The target is a ChrR-like cupin domain-containing protein from Actinomycetes, possibly one domain of it: MTDENSDVWVVQVDEVEAVEVAPGIRRRRLSTTEWASGWLYDFAPGAEWPEVDVHEGEERYYVVSGEFVDRGRRLGPGSYVVFAPGSRHQPRTDTGARMLGISILNR

The starting binder is a 117-residue nanobody: QVQLVESGGGLVQAGGSLRLSCAASGISFGIYILAWYRQDPGKQRALVARIYEDLDTEYDDSVKGRFTISRDNAKNTVHLQMNSLKPEDTAVYYCNARHLMGGRQYWGQGTQVTVSS

Here is the predicted structure of the unmutated complex.
Amino acid sequence: MTDENSDVWVVQVDEVEAVEVAPGIRRRRLSTTEWASGWLYDFAPGAEWPEVDVHEGEERYYVVSGEFVDRGRRLGPGSYVVFAPGSRHQPRTDTGARMLGISILNR
Amino acid sequence: QVQLVESGGGLVQAGGSLRLSCAASGISFGIYILAWYRQDPGKQRALVARIYEDLDTEYDDSVKGRFTISRDNAKNTVHLQMNSLKPEDTAVYYCNARHLMGGRQYWGQGTQVTVSS
Repeated sequence: MTDENSDVWVVQVDEVEAVEVAPGIRRRRLSTTEWASGWLYDFAPGAEWPEVDVHEGEERYYVVSGEFVDRGRRLGPGSYVVFAPGSRHQPRTDTGARMLGISILNR
Repeated sequence: QVQLVESGGGLVQAGGSLRLSCAASGISFGIYILAWYRQDPGKQRALVARIYEDLDTEYDDSVKGRFTISRDNAKNTVHLQMNSLKPEDTAVYYCNARHLMGGRQYWGQGTQVTVSS
């Protein structure tokens, strides 16, 4: 989805079709600019990101619902998480969970 | 452990076609954004084509209408169909995979494409 006439982009998250990117993990791509990528993930109960993720740049996510287990922490709704460049994690959920996030590009 | 292997490069006459392929081991392409880059001597790698997990695509203006990127996550491959080749397309082409979460990148070793007039 591209808005060629604006320096402001608006996305209705519920109108973005989710794509299953791994078993039990669905992704919505909300925005991609040269500076950053915005996204939303839904993890089904028991889902785990299939690889250790290594952050090239800063990444942040907000837990919208459910609970993630990440970096040894239980992160419920309202958790705001910041990952520095070079950090590693492999999020999972026992119960199902949704996160909204941003990855900073080209750092 | 992680390995991206390009194939399909070579020498071709102007106006001809090549199909580049990249196969991965050690990662699952489903959680990656995939791309082909080119590199000219003394320059940084430049994006040629990118394909997202939702199959949305981006192309450099110089290749639009001539090149097509595609992916097959079940076979863990990405392809670049290169039609109507020009001498300016001569370069080393690299397969790239960028992790959807975190952005870590992997690169192939490159495959030479040479287009003669």

The site is formed by strands and loops of the target. It includes a basic patch (Arg27 and Arg29, near Val21), an aromatic group (Trp39, Tyr41 and Trp49) and several acidic residues (Glu51, Asp53, Glu56 and Glu59). The nanobody starts with CDR1 against Val21 and Glu51, CDR2 facing the arginines, and CDR3 reaching the aromatic and acidic residues. Numbering is sequential along each chain and follows no antibody scheme.

All structures and binding effects here are inferred by computation, and none has been measured. Each candidate is made from the incumbent, the best design so far, and compared with it.

Candidate 1 is Ile27Glu + Tyr52Phe. In CDR1, Ile27 grazes the target's Glu51; in CDR2, Tyr52 rests on the target's Arg29 and Thr32. The modelled interaction is essentially unchanged, so the starting design stays. Glu27 finds no steady partner, and Phe52 keeps Arg29 but loses Thr32. Apparently neither the hydroxyl nor the Thr32 contact matters much here.

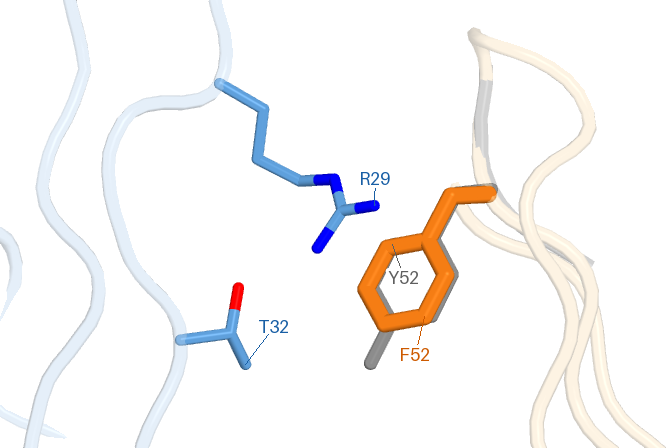
Tyr52Phe is shown beside Arg29 and Thr32, with the old side chain gray, the new one orange and target residues blue. In every panel, a dashed line is a polar contact in that particular model; the text follows the consensus of the predictions, so the two can differ.

Candidate 2, Tyr52Arg + Arg98Glu, replaces the same tyrosine and a CDR3 arginine that forms a salt bridge with the target's Glu56. The modelled interaction gets stronger, and this becomes the incumbent. Arg52 packs on Arg29 but brings positive charge near both arginines of the patch, while Glu98 has no steady contact. These contacts do not explain the gain, though new packing appears elsewhere, including the binder's Met101 on the target's Trp39.

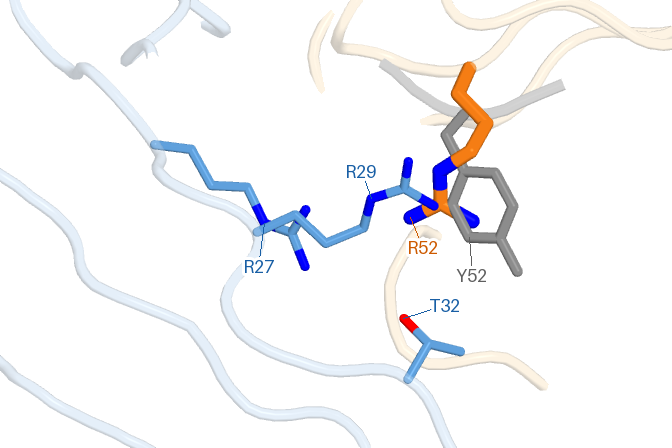
Tyr52Arg is shown with the target's Arg27, Arg29 and Thr32.

Candidate 3 is Arg52Ser + Asp54Asn, both in CDR2. Arg52 lies on the target's Arg29, and Asp54 pairs with that arginine and touches the target's Val19. The result is a weaker modelled interaction. Both new residues make only glancing contact, and the binder's Asp56 loses its bridge to Arg29, although its Glu53 gains one. Less packing and less negative charge probably suit this patch poorly.

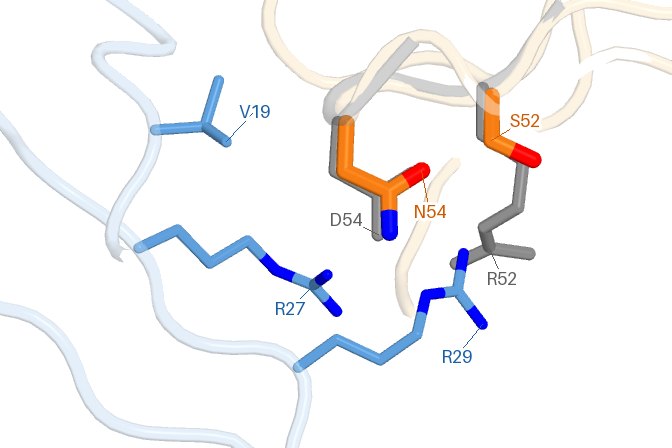
Arg52Ser + Asp54Asn is shown with the target's Val19, Arg27 and Arg29.

Candidate 4 combines Ser28Asn + Glu53Trp + Asp54Met. Ser28, in CDR1, touches the target's Pro50 and hydrogen-bonds through backbone to Glu51. Glu53 packs on the target's Val21 and Arg27 and forms a salt bridge with the latter, while Asp54 bridges to Arg29. The modelled interaction gets far weaker, with no reliable placement of the binder. Trading two carboxylates for bulky neutral groups is a plausible cause, but the three edits cannot be separated.

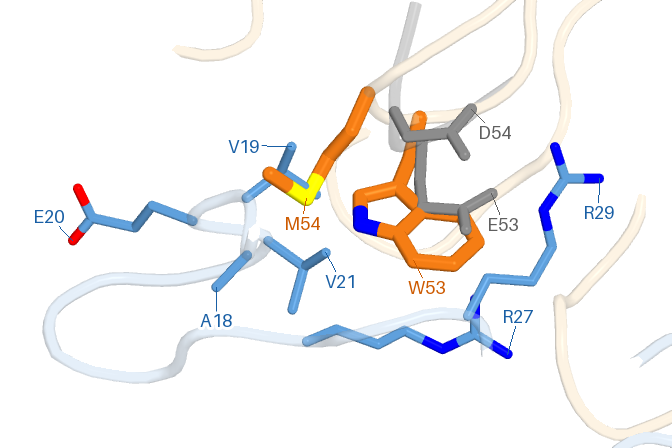
Glu53Trp + Asp54Met, laid onto the earlier design's pose, is shown with target residues including Val21, Arg27 and Arg29.

Candidate 5 is Ile27Asn + Met101Leu. Ile27 only brushes the target's Glu51, whereas Met101, in CDR3, packs on its Trp39 and Tyr41. Here the modelled interaction weakens. Asn27 has no steady contact, and Leu101 touches the target's Trp39, Trp49, Asp53 and Glu59 but leaves Tyr41. Branched leucine may fit among the rings less well than longer, flexible methionine.

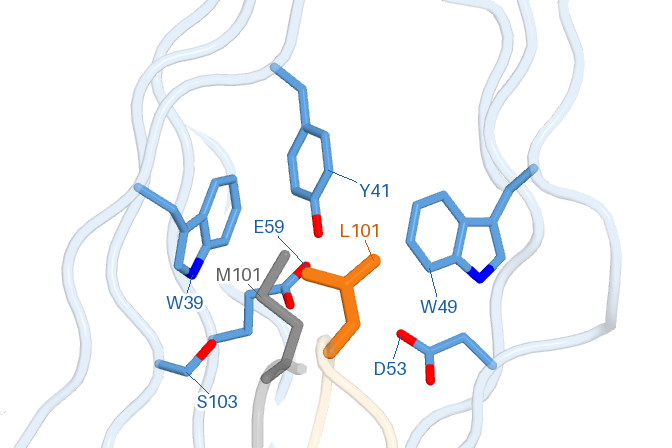
Met101Leu, with the old binder laid onto the new pose, is shown among target residues including Trp39, Tyr41 and Trp49.

Candidate 6 carries Glu53Asp alone, shortening the side chain that packs on the target's Val21 and pairs with its Arg27. The modelled interaction becomes much weaker, and no trustworthy pose emerges. The charge is unchanged, so the shorter reach may be a problem in this particular background, with arginine next door at binder position 52.

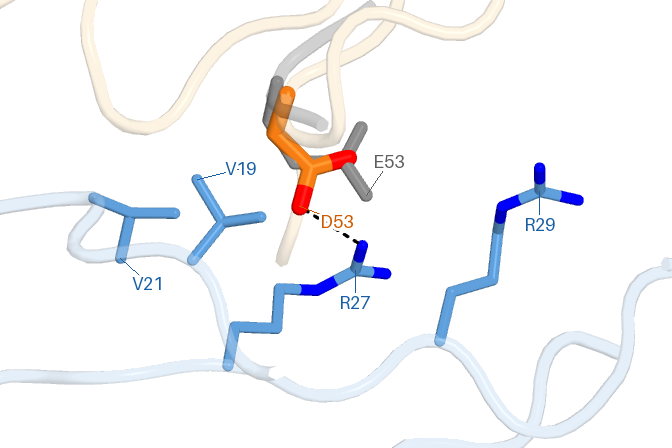
Glu53Asp is shown with the target's Val19, Val21, Arg27 and Arg29.

Candidate 7 is Leu34Met + Arg52Tyr + Glu53Asp. Leu34, in CDR1, has no steady target contact, Arg52 lies against the target's Arg29, and Glu53 engages Val21 and Arg27. A stronger modelled interaction makes this the incumbent. The binder's Asp53 keeps the glutamate's contacts, Tyr52 packs on Arg29 without charge repulsion, and Met34 still has no steady partner. The effect of Glu53Asp thus depends on context. Removing the neighbouring positive charge may be what allows it, though Met34 could contribute indirectly.

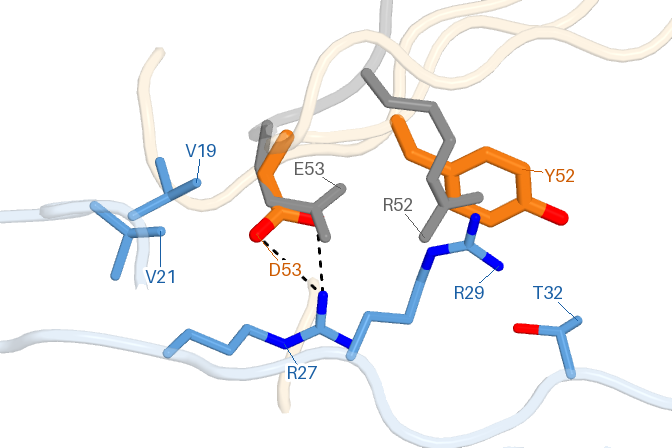
Glu53Asp + Arg52Tyr is shown with target residues including Val21, Arg27 and Arg29.

Candidate 8 is Gly30Ala + Asp54Tyr. Gly30, in CDR1, grazes the target's Val21, and Asp54 holds its salt bridge to Arg29. The modelled interaction weakens sharply, leaving the binder's position uncertain. Losing the carboxylate is a likely cause, in line with the earlier replacements of Asp54, though none was made alone.

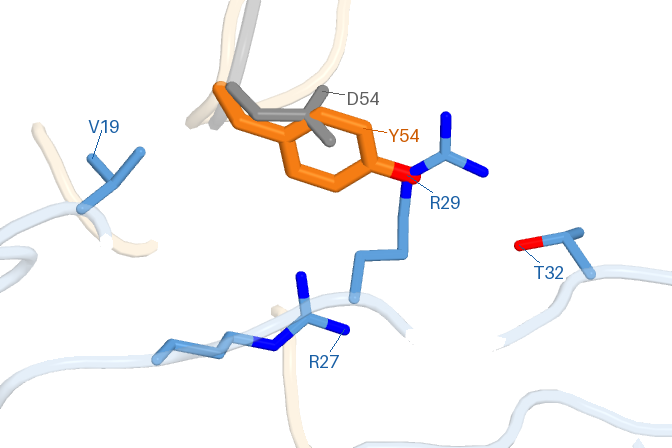
Asp54Tyr, laid onto the earlier design's pose, is shown with the target's Val19, Arg27, Arg29 and Thr32.

Candidate 9 is Ile31Trp + Gly102Tyr. Ile31, in CDR1, packs on the target's Val21, Trp49, Pro50 and Glu51, while Gly102, in CDR3, makes backbone hydrogen bonds with its Asp53 and Glu56. The modelled interaction is far weaker, and no convincing complex forms. Both positions already sit close to the target, so either large ring could crowd the interface.

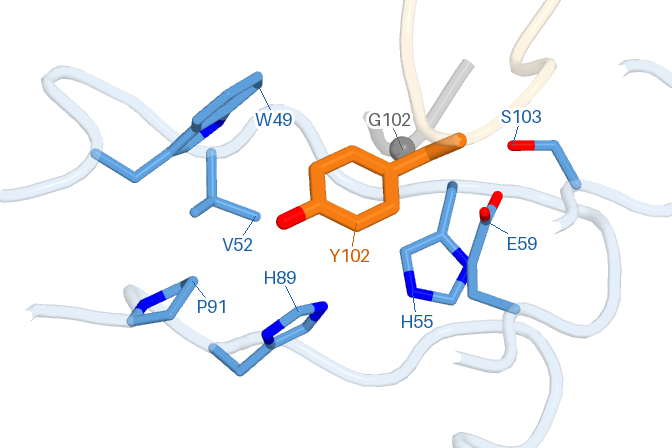
Gly102Tyr is shown with target residues including Trp49, His55, Glu59 and His89.

Candidate 10 has the single edit His99Ser. This CDR3 histidine packs on and hydrogen-bonds to the target's Trp49 and Asp53. The modelled interaction strengthens, and the edit is carried forward. Ser99 retains only a hydrogen bond to the target's Asp53, so the gain comes with fewer contacts. Perhaps the smaller side chain lets the loop settle with less strain.

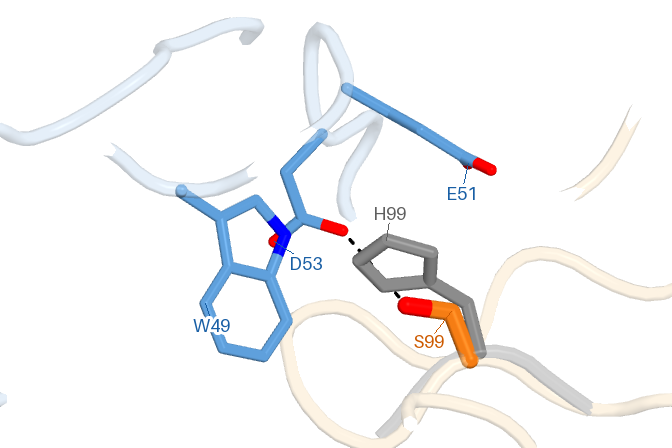
His99Ser is shown with the target's Trp49, Glu51 and Asp53.

Candidate 11, Gly30Ser + Gly103Thr, changes a CDR1 glycine that grazes the target's Val21 and a CDR3 glycine that grazes its Glu56. The modelled interaction gets stronger, giving a new incumbent. Ser30 hydrogen-bonds to the backbone of Val21, and Thr103 lightly touches the target around Glu56 and Ile104. The binder's Ser28 gains a hydrogen bond to Glu51 and Met101 packs more widely, though Ser99 loses its bond. The added bonds and less flexible loops could both help.

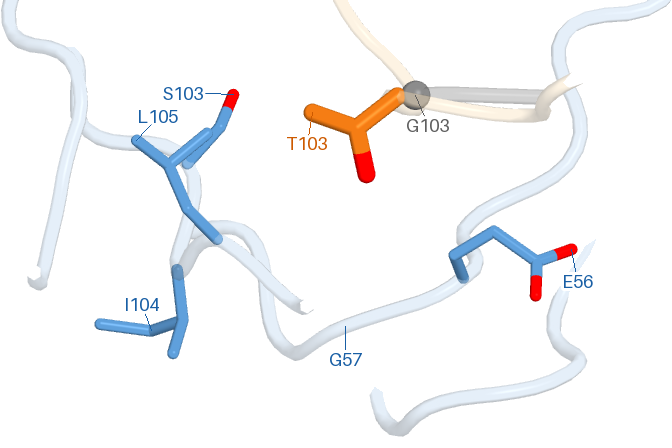
Gly103Thr is shown with the target's Glu56, Gly57, Ser103, Ile104 and Leu105.

Candidate 12 is Tyr32Phe, at a CDR1 residue that packs on and hydrogen-bonds to the target's Glu51. The modelled interaction comes out weaker. Phe32 keeps the packing but cannot make the bond, and the binder's Ser28 also loses a bond to Glu51. Since only a hydroxyl is removed, it probably helps secure this glutamate against CDR1.

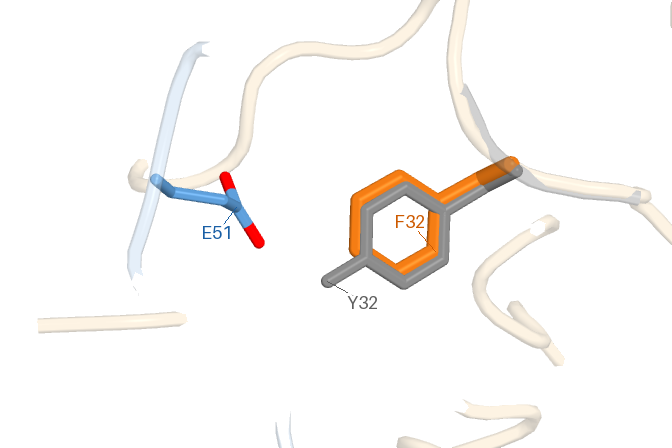
Tyr32Phe is shown with the target's Glu51.

Candidate 13 is Ile27Leu + Asp56Phe. Ile27 skims the target's Glu51, and Asp56, in CDR2, packs on and pairs with its Arg29. This pair leaves the modelled interaction far weaker. Leu27 behaves like the isoleucine, while Phe56 still packs on Arg29 but has no charge. The lost salt bridge is the likelier cause.

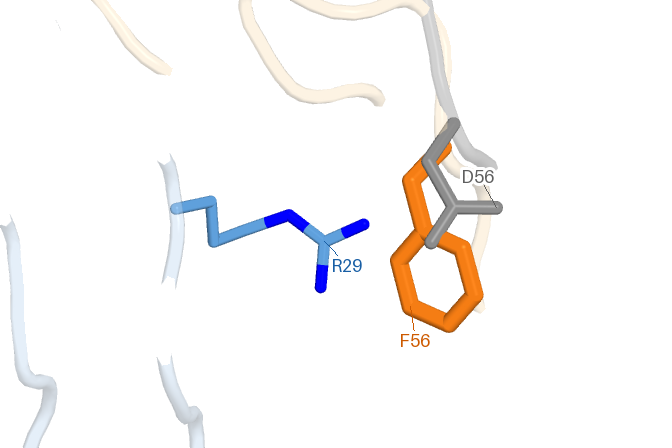
Asp56Phe is shown with the target's Arg29.

Candidate 14, Leu100Gln, alters a CDR3 residue lying on the target's Val21 and Arg27. The modelled interaction gets much weaker, with no dependable pose. A polar amide is probably a poor substitute for leucine against a valine and the hydrocarbon stem of an arginine.

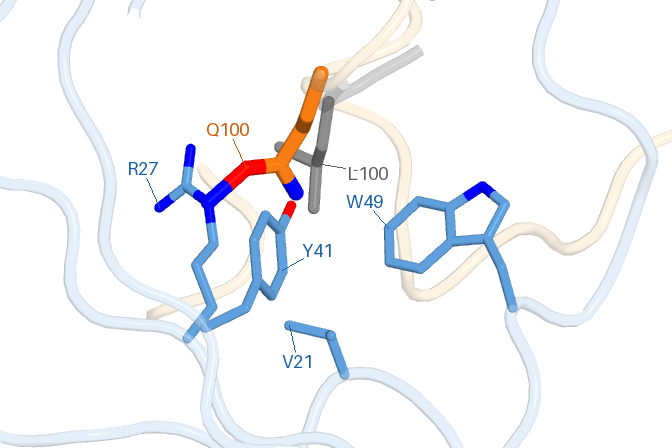
Leu100Gln is shown with the target's Val21, Arg27, Tyr41 and Trp49.

Candidate 15 is Ser30Gly + Tyr52Leu. Ser30 bonds to the backbone of the target's Val21, and Tyr52 covers its Arg29. A large weakening of the modelled interaction follows. Gly30 loses the bond, while Leu52 still touches Arg29. The binder's Ser28 stops bonding to Glu51, and its Glu98 loses a salt bridge that the incumbent makes with the target's Arg107. New backbone bonds around CDR3 do not compensate. Both the serine hydroxyl and a flat surface against Arg29 may matter.

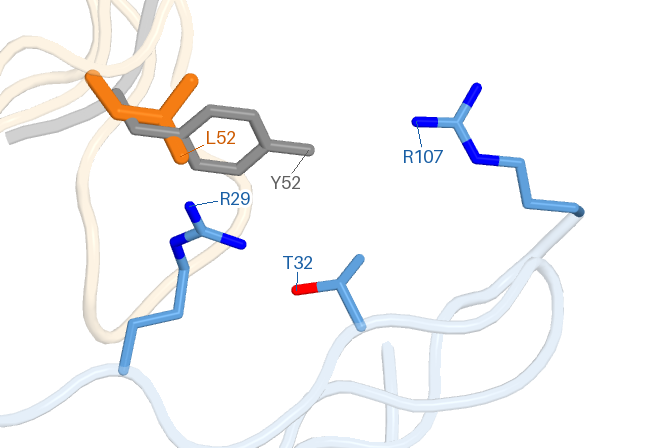
Tyr52Leu is shown with the target's Arg29, Thr32 and Arg107.

Candidate 16 is Met101Ser. In the incumbent, this methionine packs on the target's Trp39, Tyr41, Trp49, Asp53, Glu59 and Pro91 and makes a backbone hydrogen bond with its Ser103. The modelled interaction becomes far weaker. Ser101 manages only a hydrogen bond to the target's Asp53, and the neighbouring Gly102 loses its bond to that residue. Serine likely leaves an aromatic-lined space unfilled.

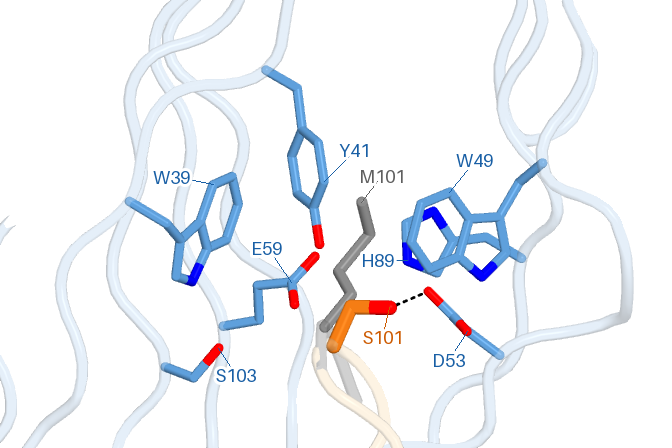
Met101Ser is shown with target residues including Trp39, Tyr41, Trp49 and Asp53.

Candidate 17 is Glu98Asp + Gly102Asn. Glu98 pairs with the target's Arg107, and Gly102 bonds through backbone to its Asp53 and Glu56. The modelled interaction gets weaker. Asp98 has no steady contact, perhaps for lack of reach. Asn102 keeps the Glu56 bond and adds contacts around the target's Gly57 and Leu105, but loses the target's Asp53. The binder's Ser28 and Ser30 also lose hydrogen bonds, suggesting that the fit has shifted.

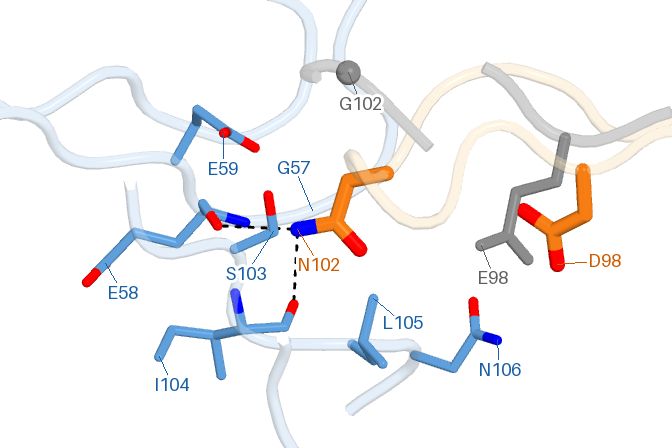
Gly102Asn + Glu98Asp is shown with target residues including Gly57, Glu58, Ile104 and Leu105.

The best design overall is candidate 11, with a confidently predicted interface and a far stronger modelled interaction than the start. It carries Gly30Ser + Leu34Met + Glu53Asp + Arg98Glu + His99Ser + Gly103Thr, with position 52 back at tyrosine.

Its sequence is: QVQLVESGGGLVQAGGSLRLSCAASGISFSIYIMAWYRQDPGKQRALVARIYDDLDTEYDDSVKGRFTISRDNAKNTVHLQMNSLKPEDTAVYYCNAESLMGTRQYWGQGTQVTVSS

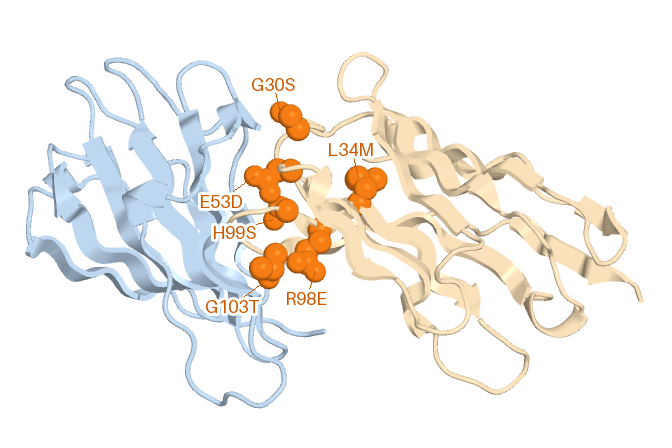
The final complex is shown with the target pale blue, the binder pale orange and the side chains that differ from the start as orange spheres.

Against this target, the predictions favor an acidic CDR2. Carboxylates at binder positions 53, 54 and 56 meet the target's Arg27 and Arg29, with tyrosine at 52 packing alongside. Whether aspartate works at 53 depends on the rest of the design.

In CDR3, they favor hydrophobic leucine at 100 against the target's Val21 and Arg27, and long, flexible methionine at 101 among its aromatic rings. Serine is preferred to histidine at 99. Glutamate at 98 reaches the target's Arg107, and glycine at 102 bonds through its backbone, though neither was tested alone. In CDR1, the predictions favor Ile31 for packing, the Tyr32 hydroxyl for the target's Glu51, and Ser30, which arrived together with Thr103, for the backbone of the target's Val21.

The changes they argue against are neutralizing the CDR2 acids, putting short polar residues at 101 or a polar amide at 100, and adding large rings at the close-fitting positions 31 and 102.